Mutating a minibinder against a DUF669 domain-containing protein

The surface that this 66-residue minibinder covered on its target, a DUF669 domain-containing protein, ran from a polar loop and the helix beside it, across a strand, to a further helical patch. None of the designs was made or assayed: all structures and effects on binding are predictions.

Target sequence: MSLLRNQKIRLNEMSNVMFVYNEELALSAGQSGFITESGAYIITISEAKFTTGKGGACFIEFSGESNDGRKVNYLSVCYKKNDGMDNQYGINMINAIIGCAGVKQLSYITKDDNTFIAPELTGKTVGLVLQKTLRTKKSDGNDTFGFDIRIPFIAKTSQTLQELKEGKVAETINNIVSNLKDRDERKKSHNNSNDNCYDSNMQPNQFDDNFSPF

Starting binder sequence: DEAERLAEAERLFDEFKQSNGKSASAFLKAQDQMIALGRAYNRNGSDDEDFDELARQFFRLIFGPQ

Structure prediction before any mutation:
Amino acid sequence: MSLLRNQKIRLNEMSNVMFVYNEELALSAGQSGFITESGAYIITISEAKFTTGKGGACFIEFSGESNDGRKVNYLSVCYKKNDGMDNQYGINMINAIIGCAGVKQLSYITKDDNTFIAPELTGKTVGLVLQKTLRTKKSDGNDTFGFDIRIPFIAKTSQTLQELKEGKVAETINNIVSNLKDRDERKKSHNNSNDNCYDSNMQPNQFDDNFSPF
Amino acid sequence: DEAERLAEAERLFDEFKQSNGKSASAFLKAQDQMIALGRAYNRNGSDDEDFDELARQFFRLIFGPQ
């Protein structure tokens, strides 16, 4: 029996080291598998669906996954207000998103009885600047958070559509992200305005639960 | 007050334009006012043509004609 022949294998086995602490892996194990921070992300859209809020407002709602495998749900844009009139801000945002995704139109197909999806966006990749918005759950008063789409960009180049058209280097998104802070809409002191308590045309009430830590 | 928020949004958007698109702080603050206005208009069941025009100009500056 040759101890020299087995020494390489036995050193691994006799070290009794099964795992070595890796700070990056330990910090990653604390991740929920979801996006949890404000920032710029390259998102592959899993599904875009048309939804209606409780008051009758109409939304397009995105689900997707960043290049690093983290998921995000309930990214919504309101295009029609509760009174049935166009939401011009939301329509412009949708046009910017599809322009950055390379999509020329949105149609809809019926997925289920009350579920309509935009098939043109499935599998498309778009850059999104997402802002974490801190909220208080109406059901129990606990803290939660969601994300708001601040600005889309072209995934391949990080350019806005205007930068692409002008032949400029990507600059705007980096500047925005460097100044981006979480928005705090939680209830606080008597100094808070009622803007922190109402969210009617940009996000349905159910979105305040969809980004809890899981 | 919606009129005050609209005036502030217009001022912040002008600041962004005068910076040749460099003031990300002005961009974000203008957008914050526009989001708050959109929520208020939906809550009140109202429209504002000046807000709609500001929204078009805001997006045109960043994304150009589609």
């Amino acid at each position: 029996m040759s101890l020299l022949r087995n020494q390489k294998i036995r050193l691994n086995e006799m070290s009794n080291v099964m795992f070595v602490y890796n700070e990056e892996l330990a910090l990653s194990a604390g991740q929920s598998g979801f996006i949890t921070e404000s920032g710029a992300y390259i998102i592959t859209i899993s599904e875009a669906k048309f939804t209606t809020g409780k008051g009758g407002a109409c939304f397009i709602e995105f689900s997707g996954e960043s290049n690093d495998g983290r998921k995000v749900n309930y990214l919504s844009v309101c295009y029609k207000k509760n009174d049935g009139m166009d939401n011009q801000y939301g329509i412009n945002m949708i046009n910017a998103i599809i322009g950055c995704a390379g999509v020329k139109q949105l149609s809809y197909i019926t997925k289920d009885d009350n579920t309509f999806i935009a098939p043109e966006l499935t599998g498309k990749t778009v850059g999104l600047v997402l802002q974490k918005t801190l909220r208080t759950k109406k059901s129990d008063g606990n803290d939660t958070f969601g994300f708001d789409i601040r600005i889309p960009f072209i995934a391949k180049t990080s350019q806005t559509l205007q930068e692409l058209k002008e032949g400029k280097v990507a600059e705007t998104i980096n500047n925005i992200v460097s100044n981006l802070k979480d928005r705090d809409e939680r209830k606080k002191s008597h100094n808070n305005s009622n803007d922190n308590c109402y969210d009617s045309n940009m996000q349905p009430n159910q979105f305040d639960d969809n980004f809890s830590p899981f | 007050d919606e009129a005050e928020r609209l005036a502030e949004a217009e001022r912040l958007f002008d600041e962004f334009k005068q910076s040749n698109g460099k003031s990300a702080s002005a961009f974000l603050k203008a957008q914050d006012q526009m989001i708050a206005l959109g929520r208020a208009y939906n809550r009140n069941g109202s429209d504002d043509e000046d807000f709609d025009e500001l929204a078009r100009q805001f997006f045109r500056l960043i994304f150009g004609p589609q």

The binder's second helix laid A24, F27 and L28 against target I176, while Q31 and D32 bonded to target R150 on the strand. Its third helix placed F59 against target Y89, N92 and M93. Between these regions, binder N42, S46 and D47 met the loop around target K81. Each trial mutated the reference, meaning the best binder so far, which at first was the starting design.

Trial 1, K22F/I35K/N42D, made the design much less likely to bind, by the model. Binder K22 had formed a salt bridge with target E171, N42 had hydrogen-bonded to target N82, and I35 had grazed target R150 and R183. The variant could not be placed reliably. Losing the salt bridge and putting lysine near arginines were both plausible costs.

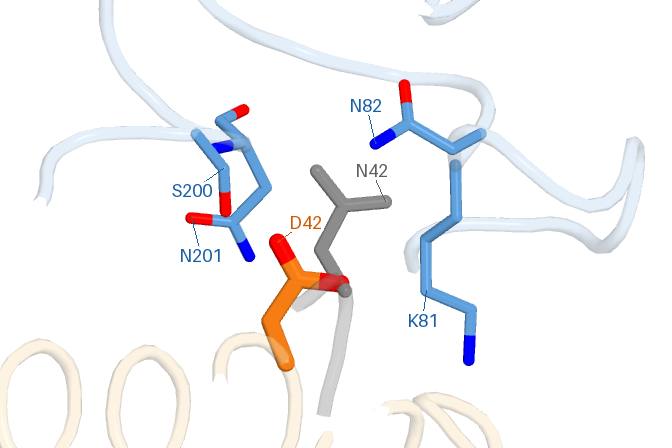
N42D, with the variant laid onto the earlier pose near target K81 and N82, shows the old side chain in gray, the new one in orange and target residues in blue. Dashes in these pictures mark polar contacts in a single prediction; the text counts only contacts that most of the models share.

Trial 2 introduced D47N/F59Y, and predicted binding became far less likely. Binder N47 replaced a salt bridge to target K81 with a hydrogen bond. Y59 still touched target N92 but lost Y89 and M93, suggesting that its added hydroxyl suited this largely nonpolar site poorly, though neither mutation was tried alone.

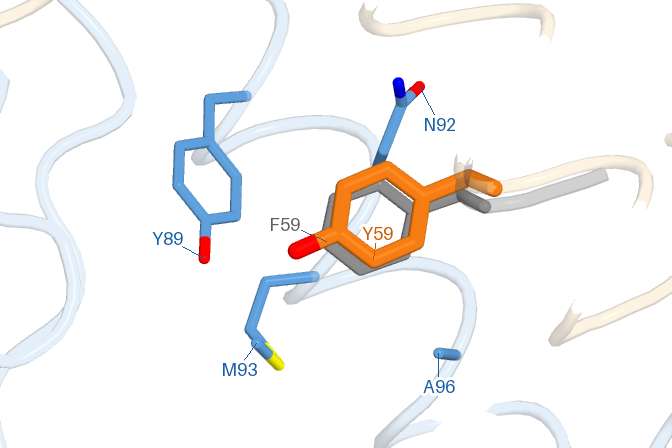
F59Y is shown with target Y89, N92, M93 and A96.

With L28F/R43A/D52E, trial 3 was much less likely to bind in the model. Binder L28 had nestled against target I176, N179 and L180, and D52 against target Q88, while R43 had no lasting partner. No dependable complex emerged. A rigid phenyl ring may have been too bulky for the leucine's space.

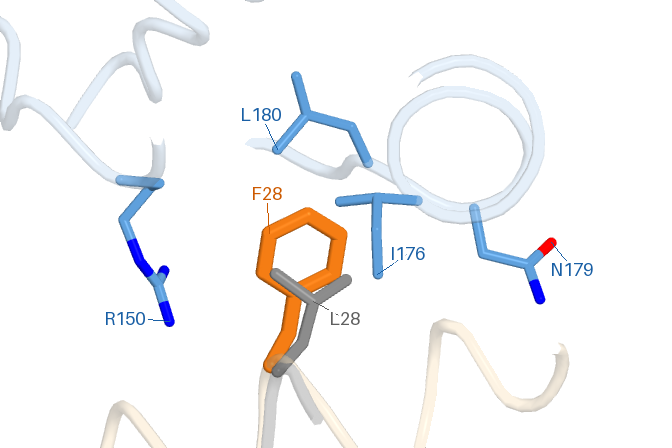
L28F is shown with target R150, I176, N179 and L180.

Trial 4, A24R/Q66E, sharply lowered the predicted likelihood of binding. Binder A24 had sat against target N175, I176 and N179, whereas Q66 only brushed target N95. The new arrangement was uncertain, but a long, charged arginine could have prevented the close approach between helices that alanine allows.

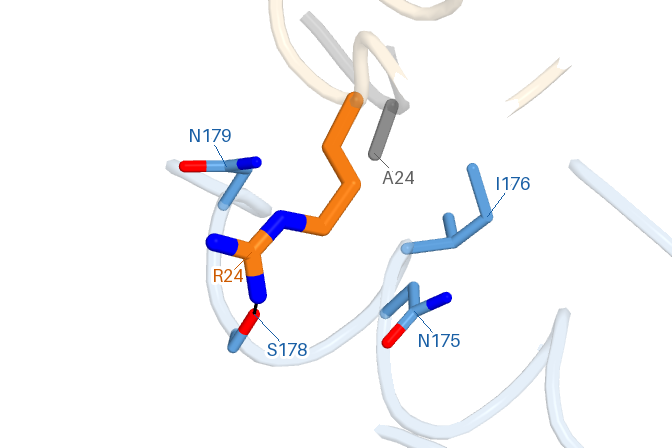
A24R is shown with target N175, I176, S178 and N179.

Trial 5 combined R5N/A24R/R60N, which the model judged far less likely to bind. Binder R5 had made no stable contact and R60 had only skimmed target Q162. As in trial 4, the variant had no reliable placement. Their shared A24R became a stronger suspect, without being isolated.

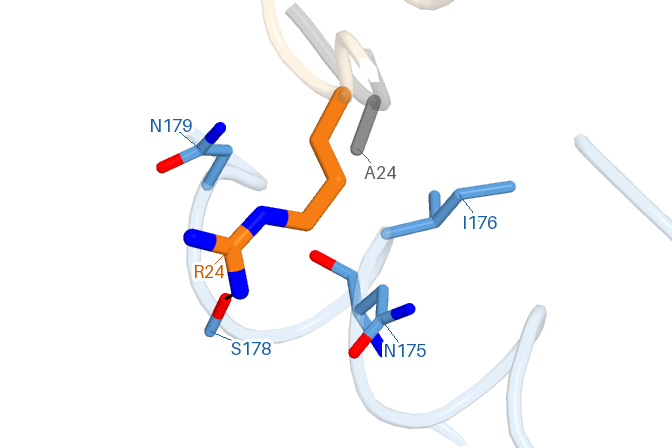
A24R appears beside target N175, I176 and N179.

In trial 6, Q31M/G64A/Q66K left binding much less likely, by the model. Binder Q31 had hydrogen-bonded to target Y89 and R150, a role that methionine, lacking an amide, is ill equipped to fill. G64 had bonded through its backbone to target Q162, and alanine might have restricted that loop. The modelled complex was too uncertain to check either idea.

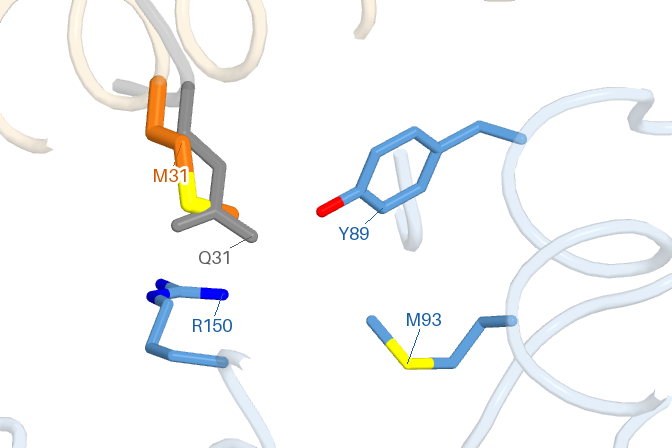
Q31M is shown with target Y89, M93 and R150.

Trial 7, S25Y/L28V/F59Y, was predicted to be far less likely to bind. Binder S25 had lain at the margin near target N179, but L28 and F59 had occupied separate nonpolar patches. The variant's contacts could not be trusted. A shorter valine, which also favors helices less, and a more polar ring may have disturbed both patches together.

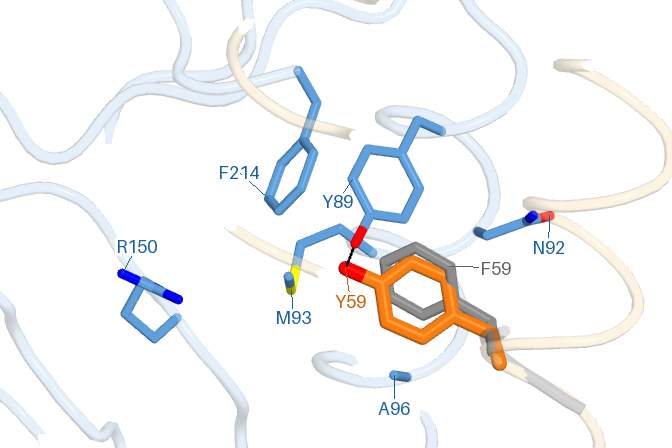
F59Y is shown among target Y89, N92, M93, A96 and R150.

The model rated trial 8, D32F/I35L/F59W, much less likely to bind, and found no convincing position for it. Binder D32 had formed salt bridges with target R150 and R183, with I35 nearby. Phenylalanine cannot supply that negative charge, although the larger ring at binder position 59 could also have contributed.

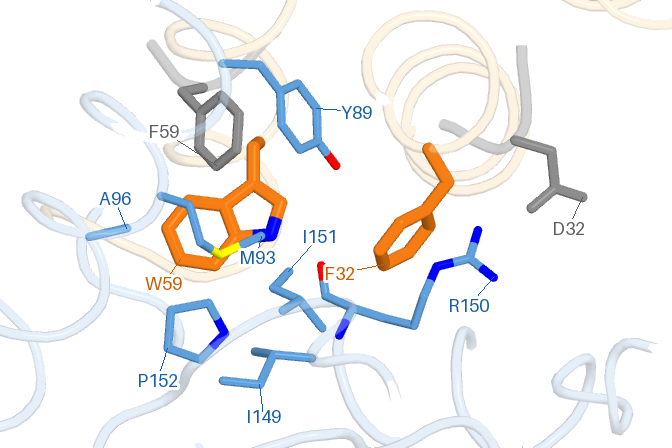
F59W and D32F are laid onto the earlier pose near target Y89, M93, R150 and I151.

After D52S/R56E/L61Q in trial 9, binding was computed to be far less likely. Binder D52 and R56 had both leaned on target Q88, with R56 hydrogen-bonding to it. Now S52 scarcely reached Q88, E56 only brushed target N92, and position 61 stayed marginal. The binder shifted and lost hydrogen bonds to target K81 and N82, so loosening one contact may have unsettled others.

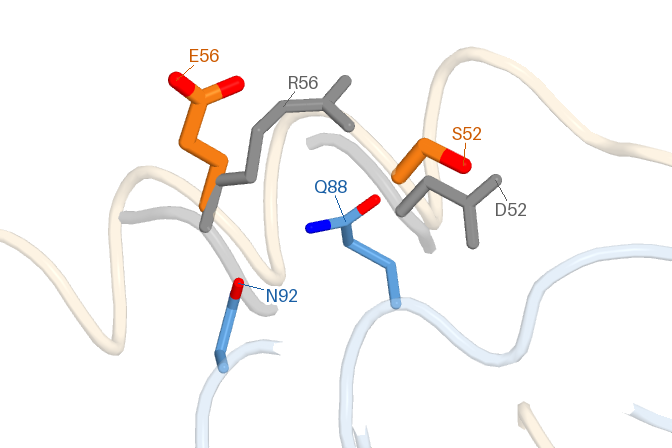
R56E and D52S are shown with target Q88 and N92.

Trial 10 paired I35L/L61Q and was much less likely to bind, by the model. Both binder residues had touched the target only lightly, yet the variant had no trustworthy placement. The contacts did not explain this result.

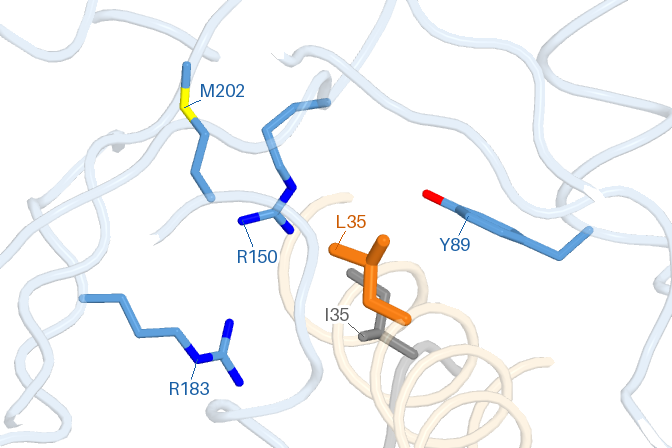
I35L is shown with target Y89, R150, R183 and M202.

For trial 11, F51I/F59W/L61I, the predicted chance of binding fell steeply. Binder W59 kept the contacts with target Y89, N92 and M93, and I61 remained peripheral. However, I51 lost the contact that F51 had made with target Y89, which binder F58 now touched, and binder N42 and S46 lost contacts with target K81. Exchanging large side chains may have altered how the third helix sat.

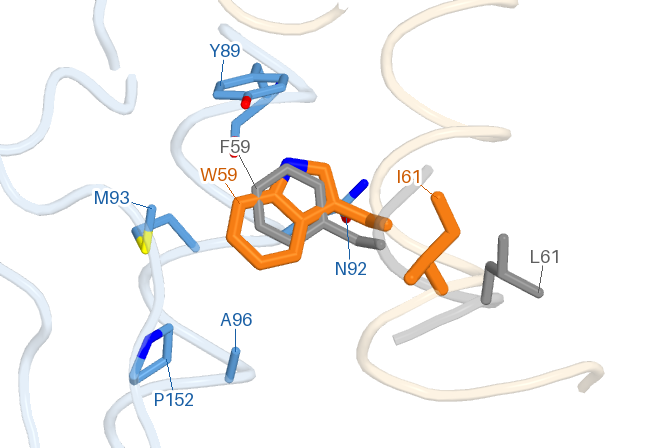
F59W and L61I are shown with target Y89, N92, M93, A96 and P152.

Trial 12 brought in M34V/N42S/F59N, making predicted binding far less likely. Binder M34 and F59 had both rested against target Y89, and N42 against target K81 and N82. No reliable structure resulted. Each replacement was smaller, so the binder may have covered too little of the target's tyrosine ring or its loop.

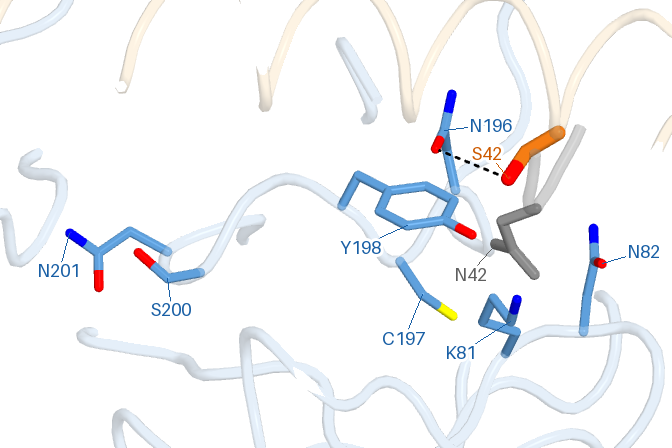
N42S is shown with target K81, N82, C197 and Y198.

Trial 13, N42Q/F59Y, was less likely to bind, by the model. The longer Q42 left target K81 and N82 and bonded to the backbone of target D195 and C197, while Y59 again kept only target N92. The binder moved, and its I62 lost hold of target T160. The new contacts apparently did not repay those given up.

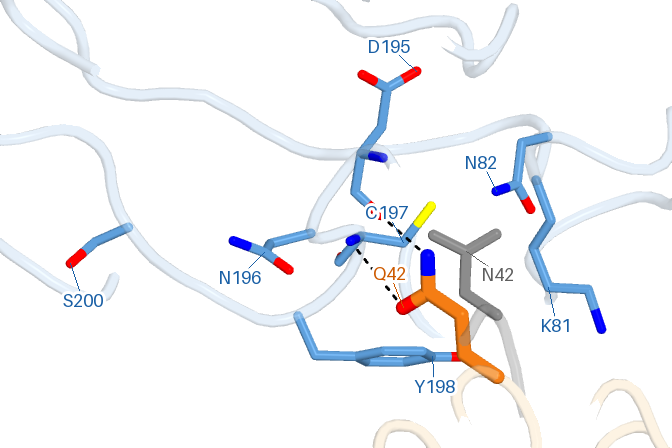
N42Q is shown with target K81, N82, D195 and C197.

With N42Q/D47W/F59K in trial 14, the model found binding much less likely and left the binder's position unresolved. Tryptophan removed the charge that had paired with target K81, while lysine brought a charge to the site beside target Y89 and M93. Either could have been costly, as could the longer amide at binder position 42. The starting design remained the reference.

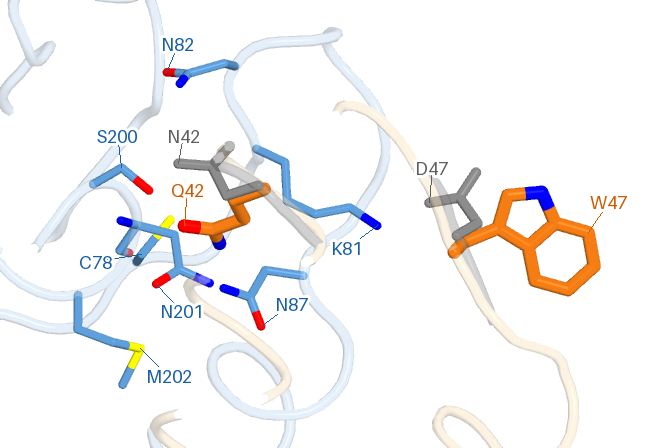
N42Q and D47W are laid onto the earlier pose near target C78, K81, N82 and N87.

Trial 15, N42A/D47N, made the design more likely to bind, by the model, and became the reference. Binder A42 still touched target K81 and formed a backbone-to-backbone hydrogen bond with target N82, which needs no polar side chain. N47 hydrogen-bonded to target K81 without holding a negative charge near target D83. Elsewhere, binder R39 gained a salt bridge to target D148 and I35 settled against target R150. A closer fit and less repulsion may have helped. Since D47N had also appeared in trial 2, its accompanying mutation evidently mattered.

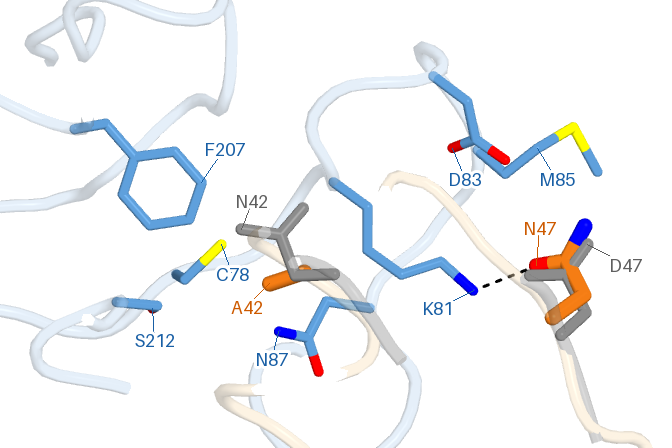
N42A and D47N are shown with target K81, D83, M85 and N87.

Trial 16 added F27Y/Q31L/N47M to this reference, and predicted binding became far less likely. Binder F27 had lain against target I151 and I176, nonpolar neighbors that might accept a hydroxyl poorly. Leucine and methionine could not reproduce the side-chain hydrogen bonds from Q31 to target Y89 and R150, or from N47 to target K81. With no dependable complex, these remained possible causes, and the mutations were dropped.

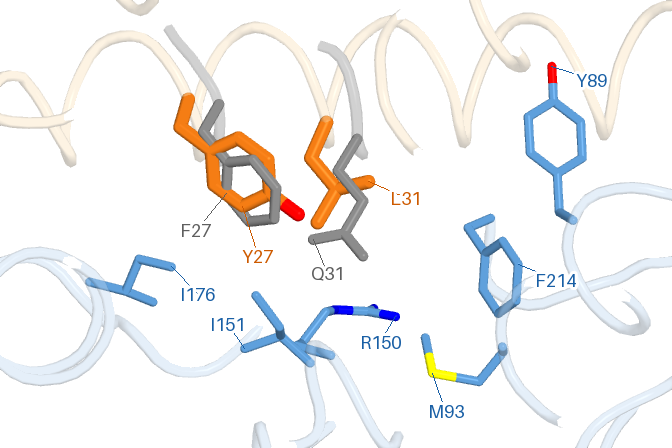
Q31L and F27Y are shown with target Y89, R150, I151 and I176.

Trial 17, L28N/A36P/A55V, gave a design more likely to bind in the model, and it replaced the reference. Binder N28 kept its backbone bond to target R150 and its contact with L180, and added hydrogen bonds to the backbone of target I176 and N179. Asparagine is not much smaller than leucine, so it may have fitted while satisfying nearby polar groups. V55 touched target Q88 as well as Y89, though the backbone bond to target N92 went, as did binder F51's contact with Y89. P36 had no lasting target contact, and proline usually strains a helix, so it may simply have been carried along. No single mutation could be credited.

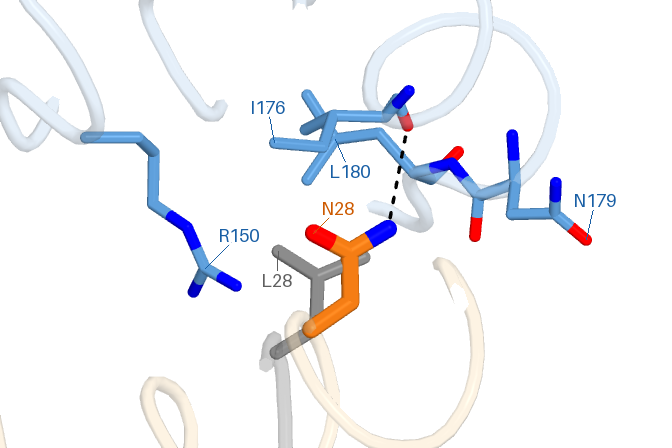
L28N is shown with target R150, I176, N179 and L180.

The best design overall carried L28N/A36P/N42A/D47N/A55V, from trials 15 and 17. By the model, it was far more likely to bind than the starting design, and its interface was predicted with confidence.

Final binder sequence: DEAERLAEAERLFDEFKQSNGKSASAFNKAQDQMIPLGRAYARNGSNDEDFDELVRQFFRLIFGPQ

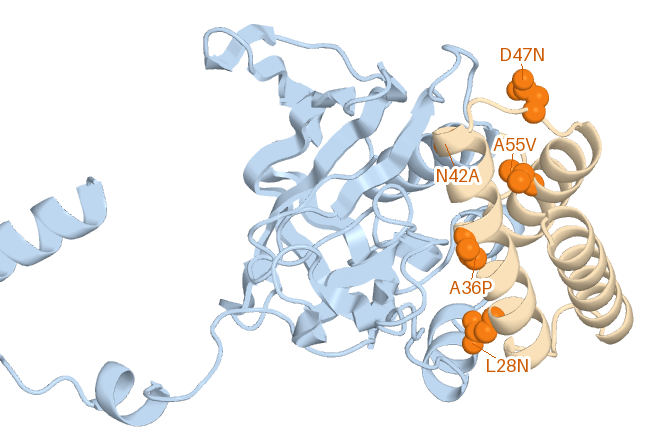
The whole final complex is shown with the target in pale blue, the binder in pale orange and the side chains that differ from the start as orange spheres.

The predictions favored a binder that combined nonpolar cover with well-placed polar groups, although every mutation came with others and these preferences are inferences. Binder F27 and F63 covered the region around target I151, while M34, V55 and F59 gathered around target Y89. Binder Q31 and D32 supplied an amide and an acid for target R150, R39 paired with target D148 and E185, and D52 and R56 rested on target Q88. The favored design had small alanines at 24 and 42, and neutral, hydrogen-bonding asparagines at 28 and 47.

The changes to avoid, on these predictions, were arginine at binder position 24, nonpolar replacements at 31, 32 or 47, and giving up the contacts with target Q88. Phenylalanine was the side chain to keep at 59, since every variant with tyrosine, tryptophan, asparagine or lysine there was predicted to be less likely to bind.